# Fitting a nanobody to calsequestrin-2

A surface rich in lysines poses two chemical problems at once: each side chain ends in a positive charge, but most of its length is flexible hydrocarbon. This site on human calsequestrin-2, the calcium-storage protein of heart muscle, combined lysine-bearing helices with hydrophobic residues and loops containing glycine and aspartate.

Target sequence: LNFPTYDGKDRVVSLSEKNFKQVLKKYDLLCLYYHEPVSSDKVTQKQFQLKEIVLELVAQVLEHKAIGFVMVDAKKEAKLAKKLGFDEEGSLYILKGDRTIEFDGEFAADVLVEFLLDLIEDPVEIISSKLEVQAFERIEDYIKLIGFFKSEDSEYYKAFEEAAEHFQPYIKFFATFDKGVAKKLSLKMNEVDFYEPFMDEPIAIPNKPYTEEELVEFVKEHQRPTLRRLRPEEMFETWEDDLNGIHIVAFAEKSDPDGYEFLEILKQVARDNTDNPDLSILWIDPDDFPLLVAYWEKTFKIDLFRPQIGVVNVTDADSVWMEIPDDDDLPTAEELEDWIEDVLSGKIN

Starting nanobody: QVQLQESGGGLVQAGGSLRLSCTTSGFKFSRYAFSWFRQAPGEEREFVGAISWSGGSTDYADSVKGRFTISRDNAKNTFYLQMNSLKTEDTAVYYCAASKLRYFDYTPSEYDYWGQGTQVTVSS

Folding the sequences together gives this model.
Amino acid sequence: LNFPTYDGKDRVVSLSEKNFKQVLKKYDLLCLYYHEPVSSDKVTQKQFQLKEIVLELVAQVLEHKAIGFVMVDAKKEAKLAKKLGFDEEGSLYILKGDRTIEFDGEFAADVLVEFLLDLIEDPVEIISSKLEVQAFERIEDYIKLIGFFKSEDSEYYKAFEEAAEHFQPYIKFFATFDKGVAKKLSLKMNEVDFYEPFMDEPIAIPNKPYTEEELVEFVKEHQRPTLRRLRPEEMFETWEDDLNGIHIVAFAEKSDPDGYEFLEILKQVARDNTDNPDLSILWIDPDDFPLLVAYWEKTFKIDLFRPQIGVVNVTDADSVWMEIPDDDDLPTAEELEDWIEDVLSGKIN
Amino acid sequence: QVQLQESGGGLVQAGGSLRLSCTTSGFKFSRYAFSWFRQAPGEEREFVGAISWSGGSTDYADSVKGRFTISRDNAKNTFYLQMNSLKTEDTAVYYCAASKLRYFDYTPSEYDYWGQGTQVTVSS
Repeated sequence: LNFPTYDGKDRVVSLSEKNFKQVLKKYDLLCLYYHEPVSSDKVTQKQFQLKEIVLELVAQVLEHKAIGFVMVDAKKEAKLAKKLGFDEEGSLYILKGDRTIEFDGEFAADVLVEFLLDLIEDPVEIISSKLEVQAFERIEDYIKLIGFFKSEDSEYYKAFEEAAEHFQPYIKFFATFDKGVAKKLSLKMNEVDFYEPFMDEPIAIPNKPYTEEELVEFVKEHQRPTLRRLRPEEMFETWEDDLNGIHIVAFAEKSDPDGYEFLEILKQVARDNTDNPDLSILWIDPDDFPLLVAYWEKTFKIDLFRPQIGVVNVTDADSVWMEIPDDDDLPTAEELEDWIEDVLSGKIN
Repeated sequence: QVQLQESGGGLVQAGGSLRLSCTTSGFKFSRYAFSWFRQAPGEEREFVGAISWSGGSTDYADSVKGRFTISRDNAKNTFYLQMNSLKTEDTAVYYCAASKLRYFDYTPSEYDYWGQGTQVTVSS
């Protein structure tokens, strides 16, 4: 993704007690960096300057959108930070309407631009044509939901839309009001289907019609798919969602033929084992994380641009990786399942 | 509709304690900052204390610092004012308030939603 050169214009506003009410009223969506005090230490100053430049570039790219960009100094504006409820220095907060979202992803210009663009969209995408059904069906690597409702005025659509707001932009919510679209997708009136990534069939959410709370609860209970992609915009939250202190991690570069093939094998393992509640494979495409490749290669002592599967202990980052020799074929689904069974039983740790 | 309802007021001797509750409905409790205000007869509403939407920040009027504690329970859609070492000067009608702007403030005009008030009377 090519970004323009930063033009040097200051677009990020420093918030203070004097101006914050005006700024908060001006924007429906505000990107706020609650930064540590700028110290005399050269390393810390450089890190702050890089983040400031990232924010200025994001603000430049999005200047035609109604998005505000601001900073709050944790020491200079400590009282303002208390009023706003910020408790973790160095965090990026997104204020959208009455929501405060802590950004738990990589602080990078392209990640932030896409995250903010997703947030300014409606929380539910309306599907009304055959082409839009096909586009919906091609999305395989996200959790997605789709419902059929009478109209935008339906109380059941409104509950669905409010549930969508809870998960925006991480989970894709779709709706149709068109009977033809509903027929193509085998949806009944007020029915919502939940699509786990990479699975052949959706789950019809039981006990229609639903309240917002029932939809939110169902999605929360199903947020750990059997195979899920690690995404830069939520990487820290996803990493915190371990199973029994471990992650099963698979590196597969989708743009590389061997990585593509390995991912296809992982999808088959996931489909065959989706009923196992103790299994969630975290797929990492190293192309998504160019800034972290060197760190992960050193920490795990592996080549991230080759197919890899391992288990990582979340407490101490110890890891064990399946041996996949350079001169051998990729492991079969059965070989992966055997290895995974050894991990889950504690034979490999 | 949005509703806030105070409870827990009453008569207490100086030096005693009371715990006020504010139960809310009709909005998404976890998104809001909340404040307590009080009003003695013939006076304007006075800021008592506030708690941020996250629950991680609180602030108090100087007159109550060290004696009053605010907390919130998102599961019960309720926030509280624990009042210890009560003085006769604390006698007032206590109001809970919420702001749509997800920050707390010291000025009553910044608040969109108010409870009906609960009387606290501290006797000597």

All structures and binding effects here were predicted by a model, and none is an experimental result. Residues are numbered sequentially along each chain, without an antibody numbering scheme.

The starting nanobody, our first working design, used all three binding loops. CDR1 formed salt bridges with target D98 and E212, CDR2 hydrogen-bonded to the backbone of target L84 and G85, and CDR3 laid aromatic and acidic side chains against the helices.

## Step 1: F29L+S30Y+L101Y

With F29L+S30Y+L101Y, predicted affinity was lower. In CDR3, the larger Y101 reached target K25, whereas leucine had no stable partner. CDR1 positions 29 and 30 made no lasting target contact before or after, so the contacts did not explain the decline. The edits were dropped.

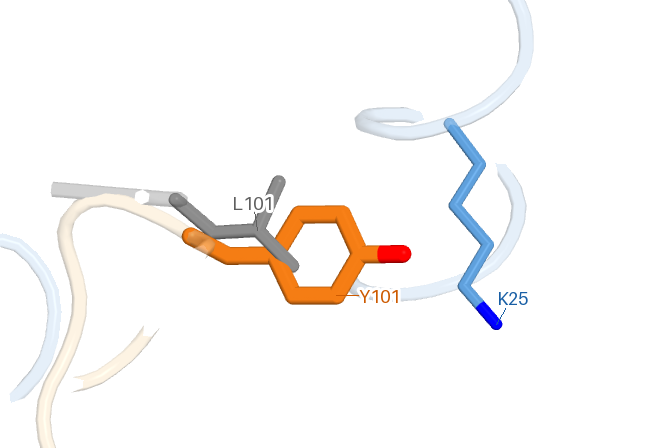
L101Y beside target K25, with the old side chain in gray, the new one in orange and the target in blue. Each close-up shows one of several predicted models, with close polar atoms joined by dashes; a bond that most other predictions lack is treated as absent in the text.

## Step 2: S54N+G55S+L101Y

S54N+G55S+L101Y left predicted affinity about the same. In CDR2, asparagine at 54 preserved serine's hydrogen bond to the backbone of target G85, suggesting that either small polar residue could serve. Position 55 stayed out of contact, and Y101 again leaned on target K25. The working design did not change.

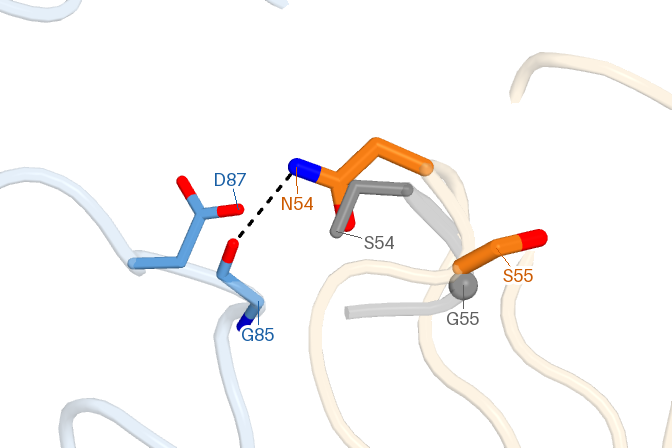
S54N+G55S with target G85 and D87.

## Step 3: A33T+L101Y

Predicted affinity was far lower for A33T+L101Y, and the nanobody could no longer be placed reliably on the target. A33 in CDR1 had made no persistent target contact. Since L101Y had been tolerated in step 2, suspicion fell on the branched threonine, which may have crowded the binder's own loops. Neither edit was kept.

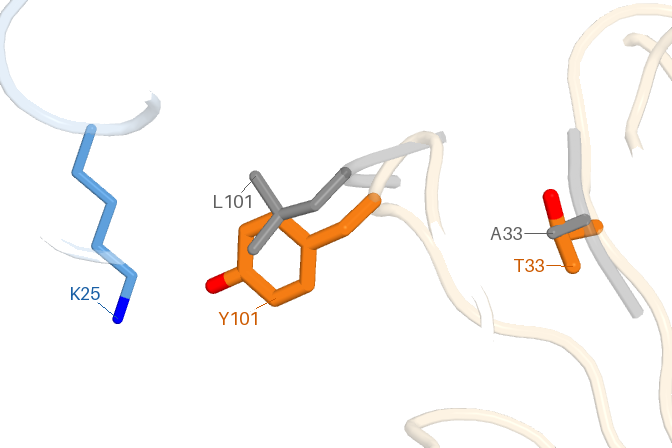
A33T+L101Y with target K25.

## Step 4: A61E+L101Y

A61E+L101Y made little difference to predicted affinity. A glutamate might seem suited to a lysine-rich site, but framework position 61 found no partner with either side chain. Y101 met target K25 once more without evident benefit, and the pair was set aside.

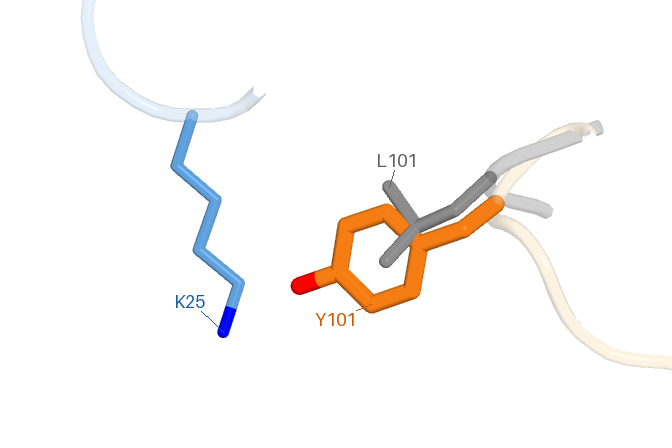
L101Y shown with target K25.

## Step 5: F29L+S30D+L101Y

F29L+S30D+L101Y gave higher predicted affinity and became the working design. Binder Y101 rested against target K25, while binder S57 hydrogen-bonded to the backbone of target K82 and binder D59 settled against that lysine.

All those contacts had also appeared in step 2 without a gain. The sharper comparison was step 1, which differed only in having tyrosine at 30. Aspartate therefore did better than tyrosine there, despite making no stable target contact, perhaps through loop shape or longer-range electrostatics.

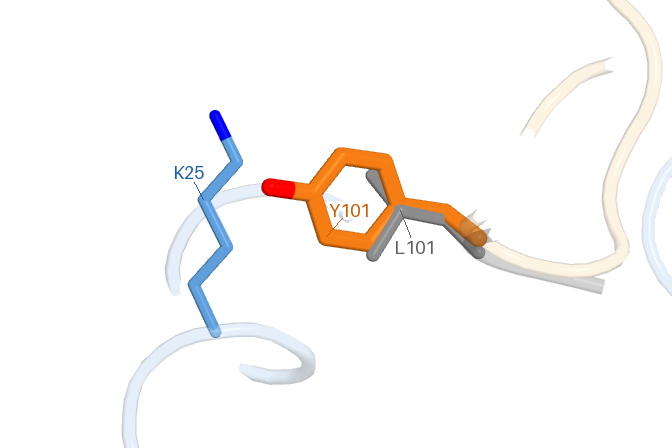
The L101Y edit and target K25.

## Step 6: R31Y+W53S+D59E+Y103M

After R31Y+W53S+D59E+Y103M, predicted affinity was far lower, with no dependable binding geometry. In the working design, R31 had paired with target D98 and D59 with target K82. Binder W53 had touched target L84 and T100, and Y103 had nestled among target F20, K21, L24 and L84.

Removing a positive charge and two interface rings while lengthening an acid plausibly disturbed several anchors together. No single edit could be blamed, and all were discarded.

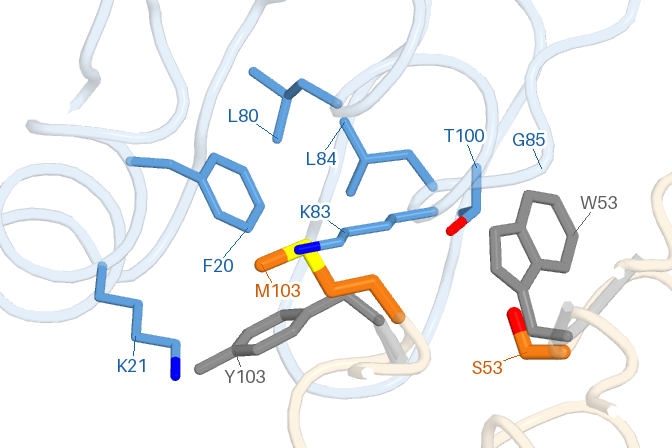
W53S+Y103M with target residues including F20, K21, L84 and T100.

## Step 7: G56S+S57T+A98V+K100R

Predicted affinity was higher with G56S+S57T+A98V+K100R, and all four edits were carried forward. In CDR2, S56 gained a hydrogen bond to target D87, where glycine had offered no side chain. T57 retained the bond to the backbone of target K82 and, with its extra methyl group, fitted against target K82 and G85.

Binder positions 98 and 100 had no regular target partners either way. The contacts thus pointed to CDR2, although the combined edit could not establish that.

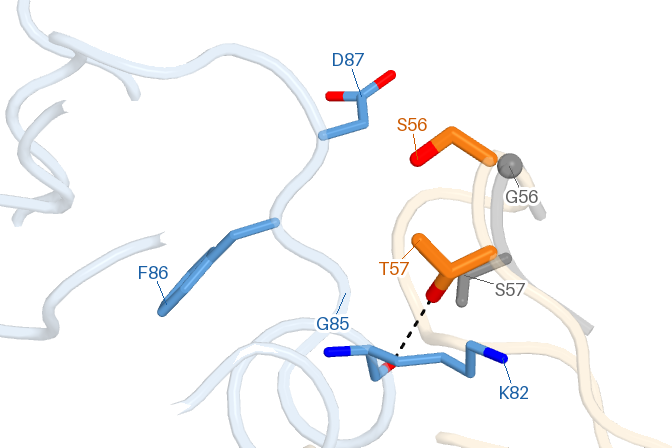
G56S+S57T with target K82, G85, F86 and D87.

## Step 8: T57A

On its own, T57A resulted in lower predicted affinity. Alanine still touched target K82 but lost the hydrogen bond to its backbone and the contact with target G85. The neighboring bond from binder S56 to target D87 also disappeared.

A new bond from the backbone of binder T58 to target K82 apparently could not compensate. Threonine, whose hydroxyl and methyl probably helped seat this stretch of CDR2, stayed.

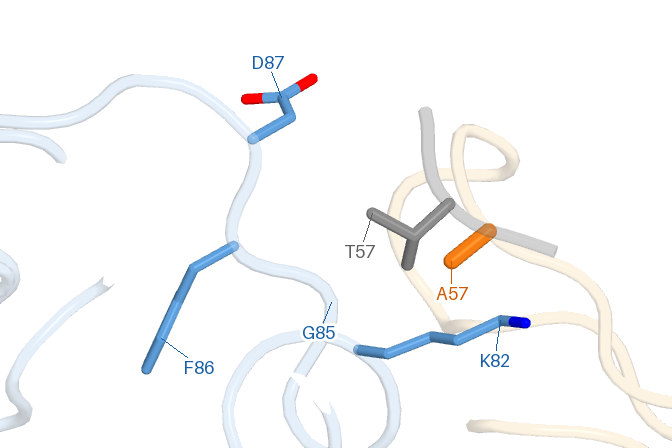
T57A with target K82, G85, F86 and D87.

## Step 9: V98T+R100K+Y101W

V98T+R100K+Y101W left predicted affinity essentially level. These CDR3 edits cost position 101 its contact with target K25, while 98 and 100 remained unengaged. Elsewhere, binder R31 gained a salt bridge to target E165. Either the K25 contact mattered little or gains offset losses. The edits were not adopted.

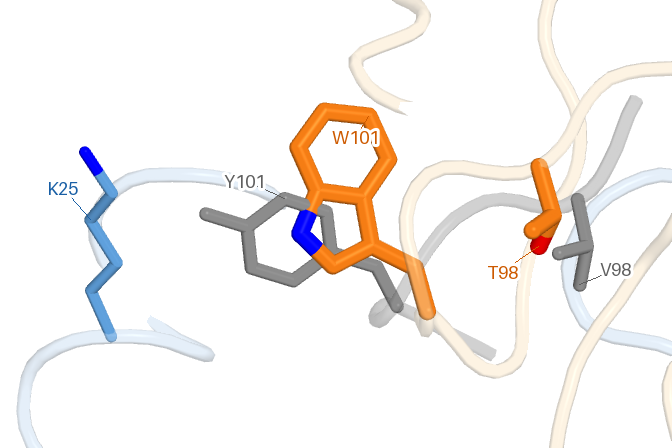
V98T+Y101W with target K25.

## Step 10: S35G

Predicted affinity was about unchanged by S35G. This position at the end of CDR1 had no consistent target contact as serine or glycine. Binder R102 gained a hydrogen bond to the backbone of target R99, while packing against target K25, K82 and F86 was reduced. The working design kept its serine.

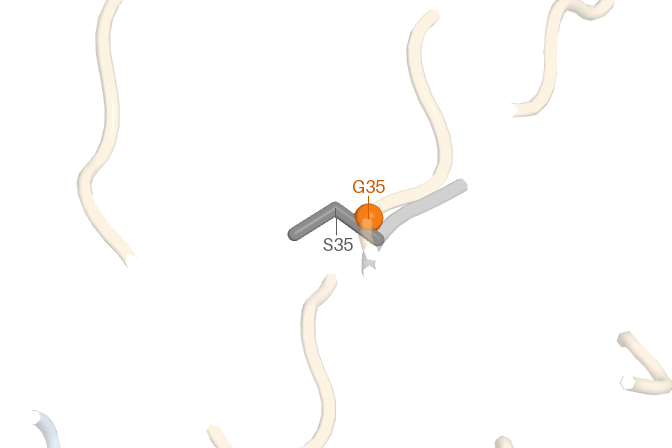
S35G, with no target residue near enough to draw.

## Step 11: S35G+V98K

S35G+V98K produced higher predicted affinity and entered the working design. Neither position engaged the target before or after. As in step 10, binder R102 bonded to the backbone of target R99, and contacts with target K25 and F86 were lost.

Because S35G alone had been neutral, V98K made the difference, at least alongside G35. The contacts offered no clear reason. Possibly glycine left room for lysine to reshape the base of CDR3.

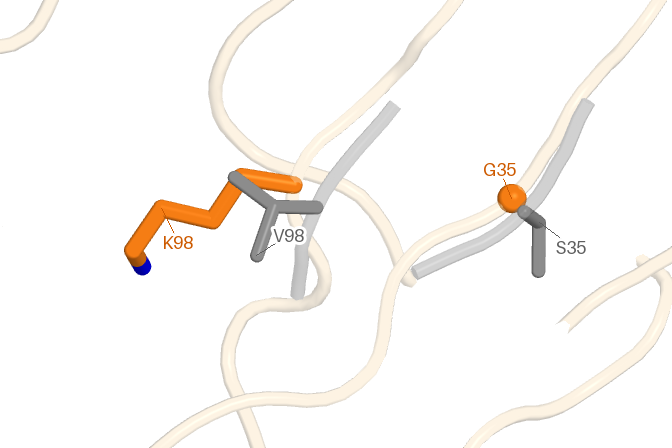
S35G+V98K, with no target residue within drawing range.

## Step 12: Y32S+W53N

With Y32S+W53N, predicted affinity held roughly steady. Binder position 32 lost its hydrogen bond and packing with target D98. N53 only grazed the patch around target L84 and T100 that tryptophan had occupied.

New polar contacts may have made up for the missing rings, including binder R31 with target E165 and binder R102 with the backbone of target D98. The edits were not retained.

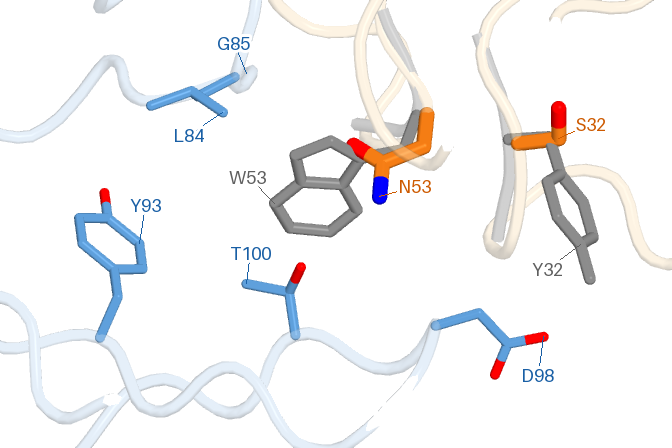
Y32S+W53N with target L84, G85, Y93, D98 and T100.

## Step 13: K28R+R102Y+D105Y

K28R+R102Y+D105Y sent predicted affinity far lower and left the nanobody's placement uncertain. Binder K28 had paired with target E212, and D105 with target K21 and K83. Binder R102 had lain against target L95 and hydrogen-bonded to target G97, R99 and T100.

K28R preserved its charge, whereas each tyrosine erased one from a well-connected CDR3 position. That made the tyrosines likelier causes, though neither was tested alone. All three edits were dropped.

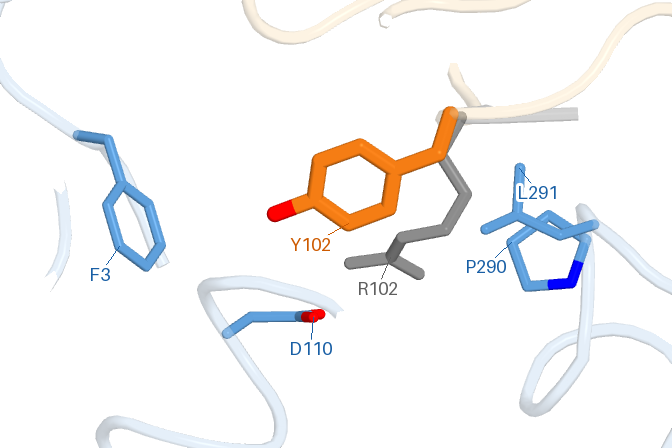
R102Y, with the old binder overlaid on the new pose, beside target F3, D110, P290 and L291.

## Step 14: F34I

F34I had no appreciable effect on predicted affinity. Neither hydrophobic side chain at this CDR1 position held a target contact. Binder W53 picked up a contact with target Y93, to no apparent advantage, and phenylalanine stayed.

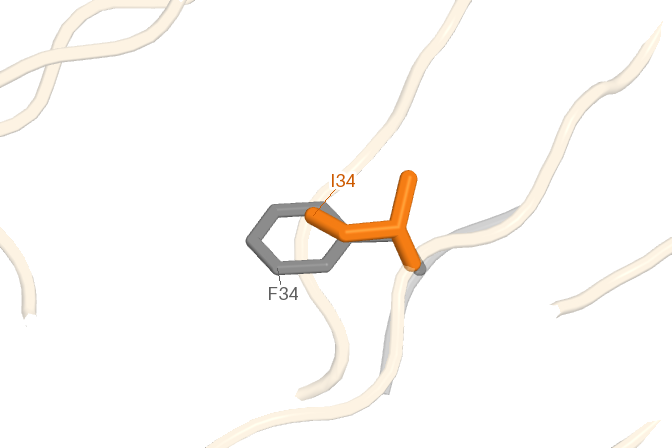
F34I, with no target residue close enough to show.

## The final design

The best design came from step 11 and carried F29L+S30D+S35G+G56S+S57T+A98K+K100R+L101Y. Its predicted affinity was far higher than the starting nanobody's, and its interface was modelled with confidence.

Final sequence: QVQLQESGGGLVQAGGSLRLSCTTSGFKLDRYAFGWFRQAPGEEREFVGAISWSGSTTDYADSVKGRFTISRDNAKNTFYLQMNSLKTEDTAVYYCAKSRYRYFDYTPSEYDYWGQGTQVTVSS

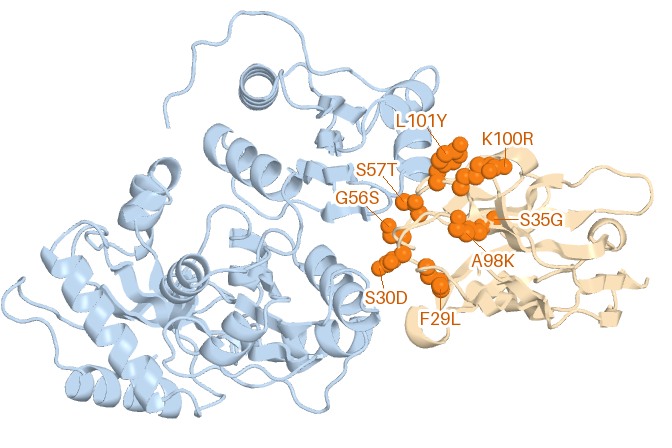
The final complex, with the target in pale blue, the binder in pale orange and side chains that differ from the start as orange spheres.

## What this target wants from a binder

Along the helices, the predictions favored designs combining aromatic rings with acids. Binder Y103 covered target F20, L24 and L84, while F104 and Y106 lay along target lysines. Binder D105 and E110 both paired with target K21, and D105 also with target K83. Elsewhere, basic residues served: binder K28 and R31 met target E212 and D98, and R102 bonded to exposed target backbone.

Between target K82 and D87, the predictions favored small polar side chains: serine or asparagine at binder position 54, serine at 56 and, most directly supported, threonine at 57. Outside the contact surface, they preferred aspartate to tyrosine at binder position 30, and lysine to valine at 98 alongside G35.

The predictions argued against alanine at binder position 57, probably against threonine at 33, and against replacing several charged or aromatic anchors together when CDR3 was involved. An added contact, such as Y101 on target K25, was not enough on its own to signal higher predicted affinity.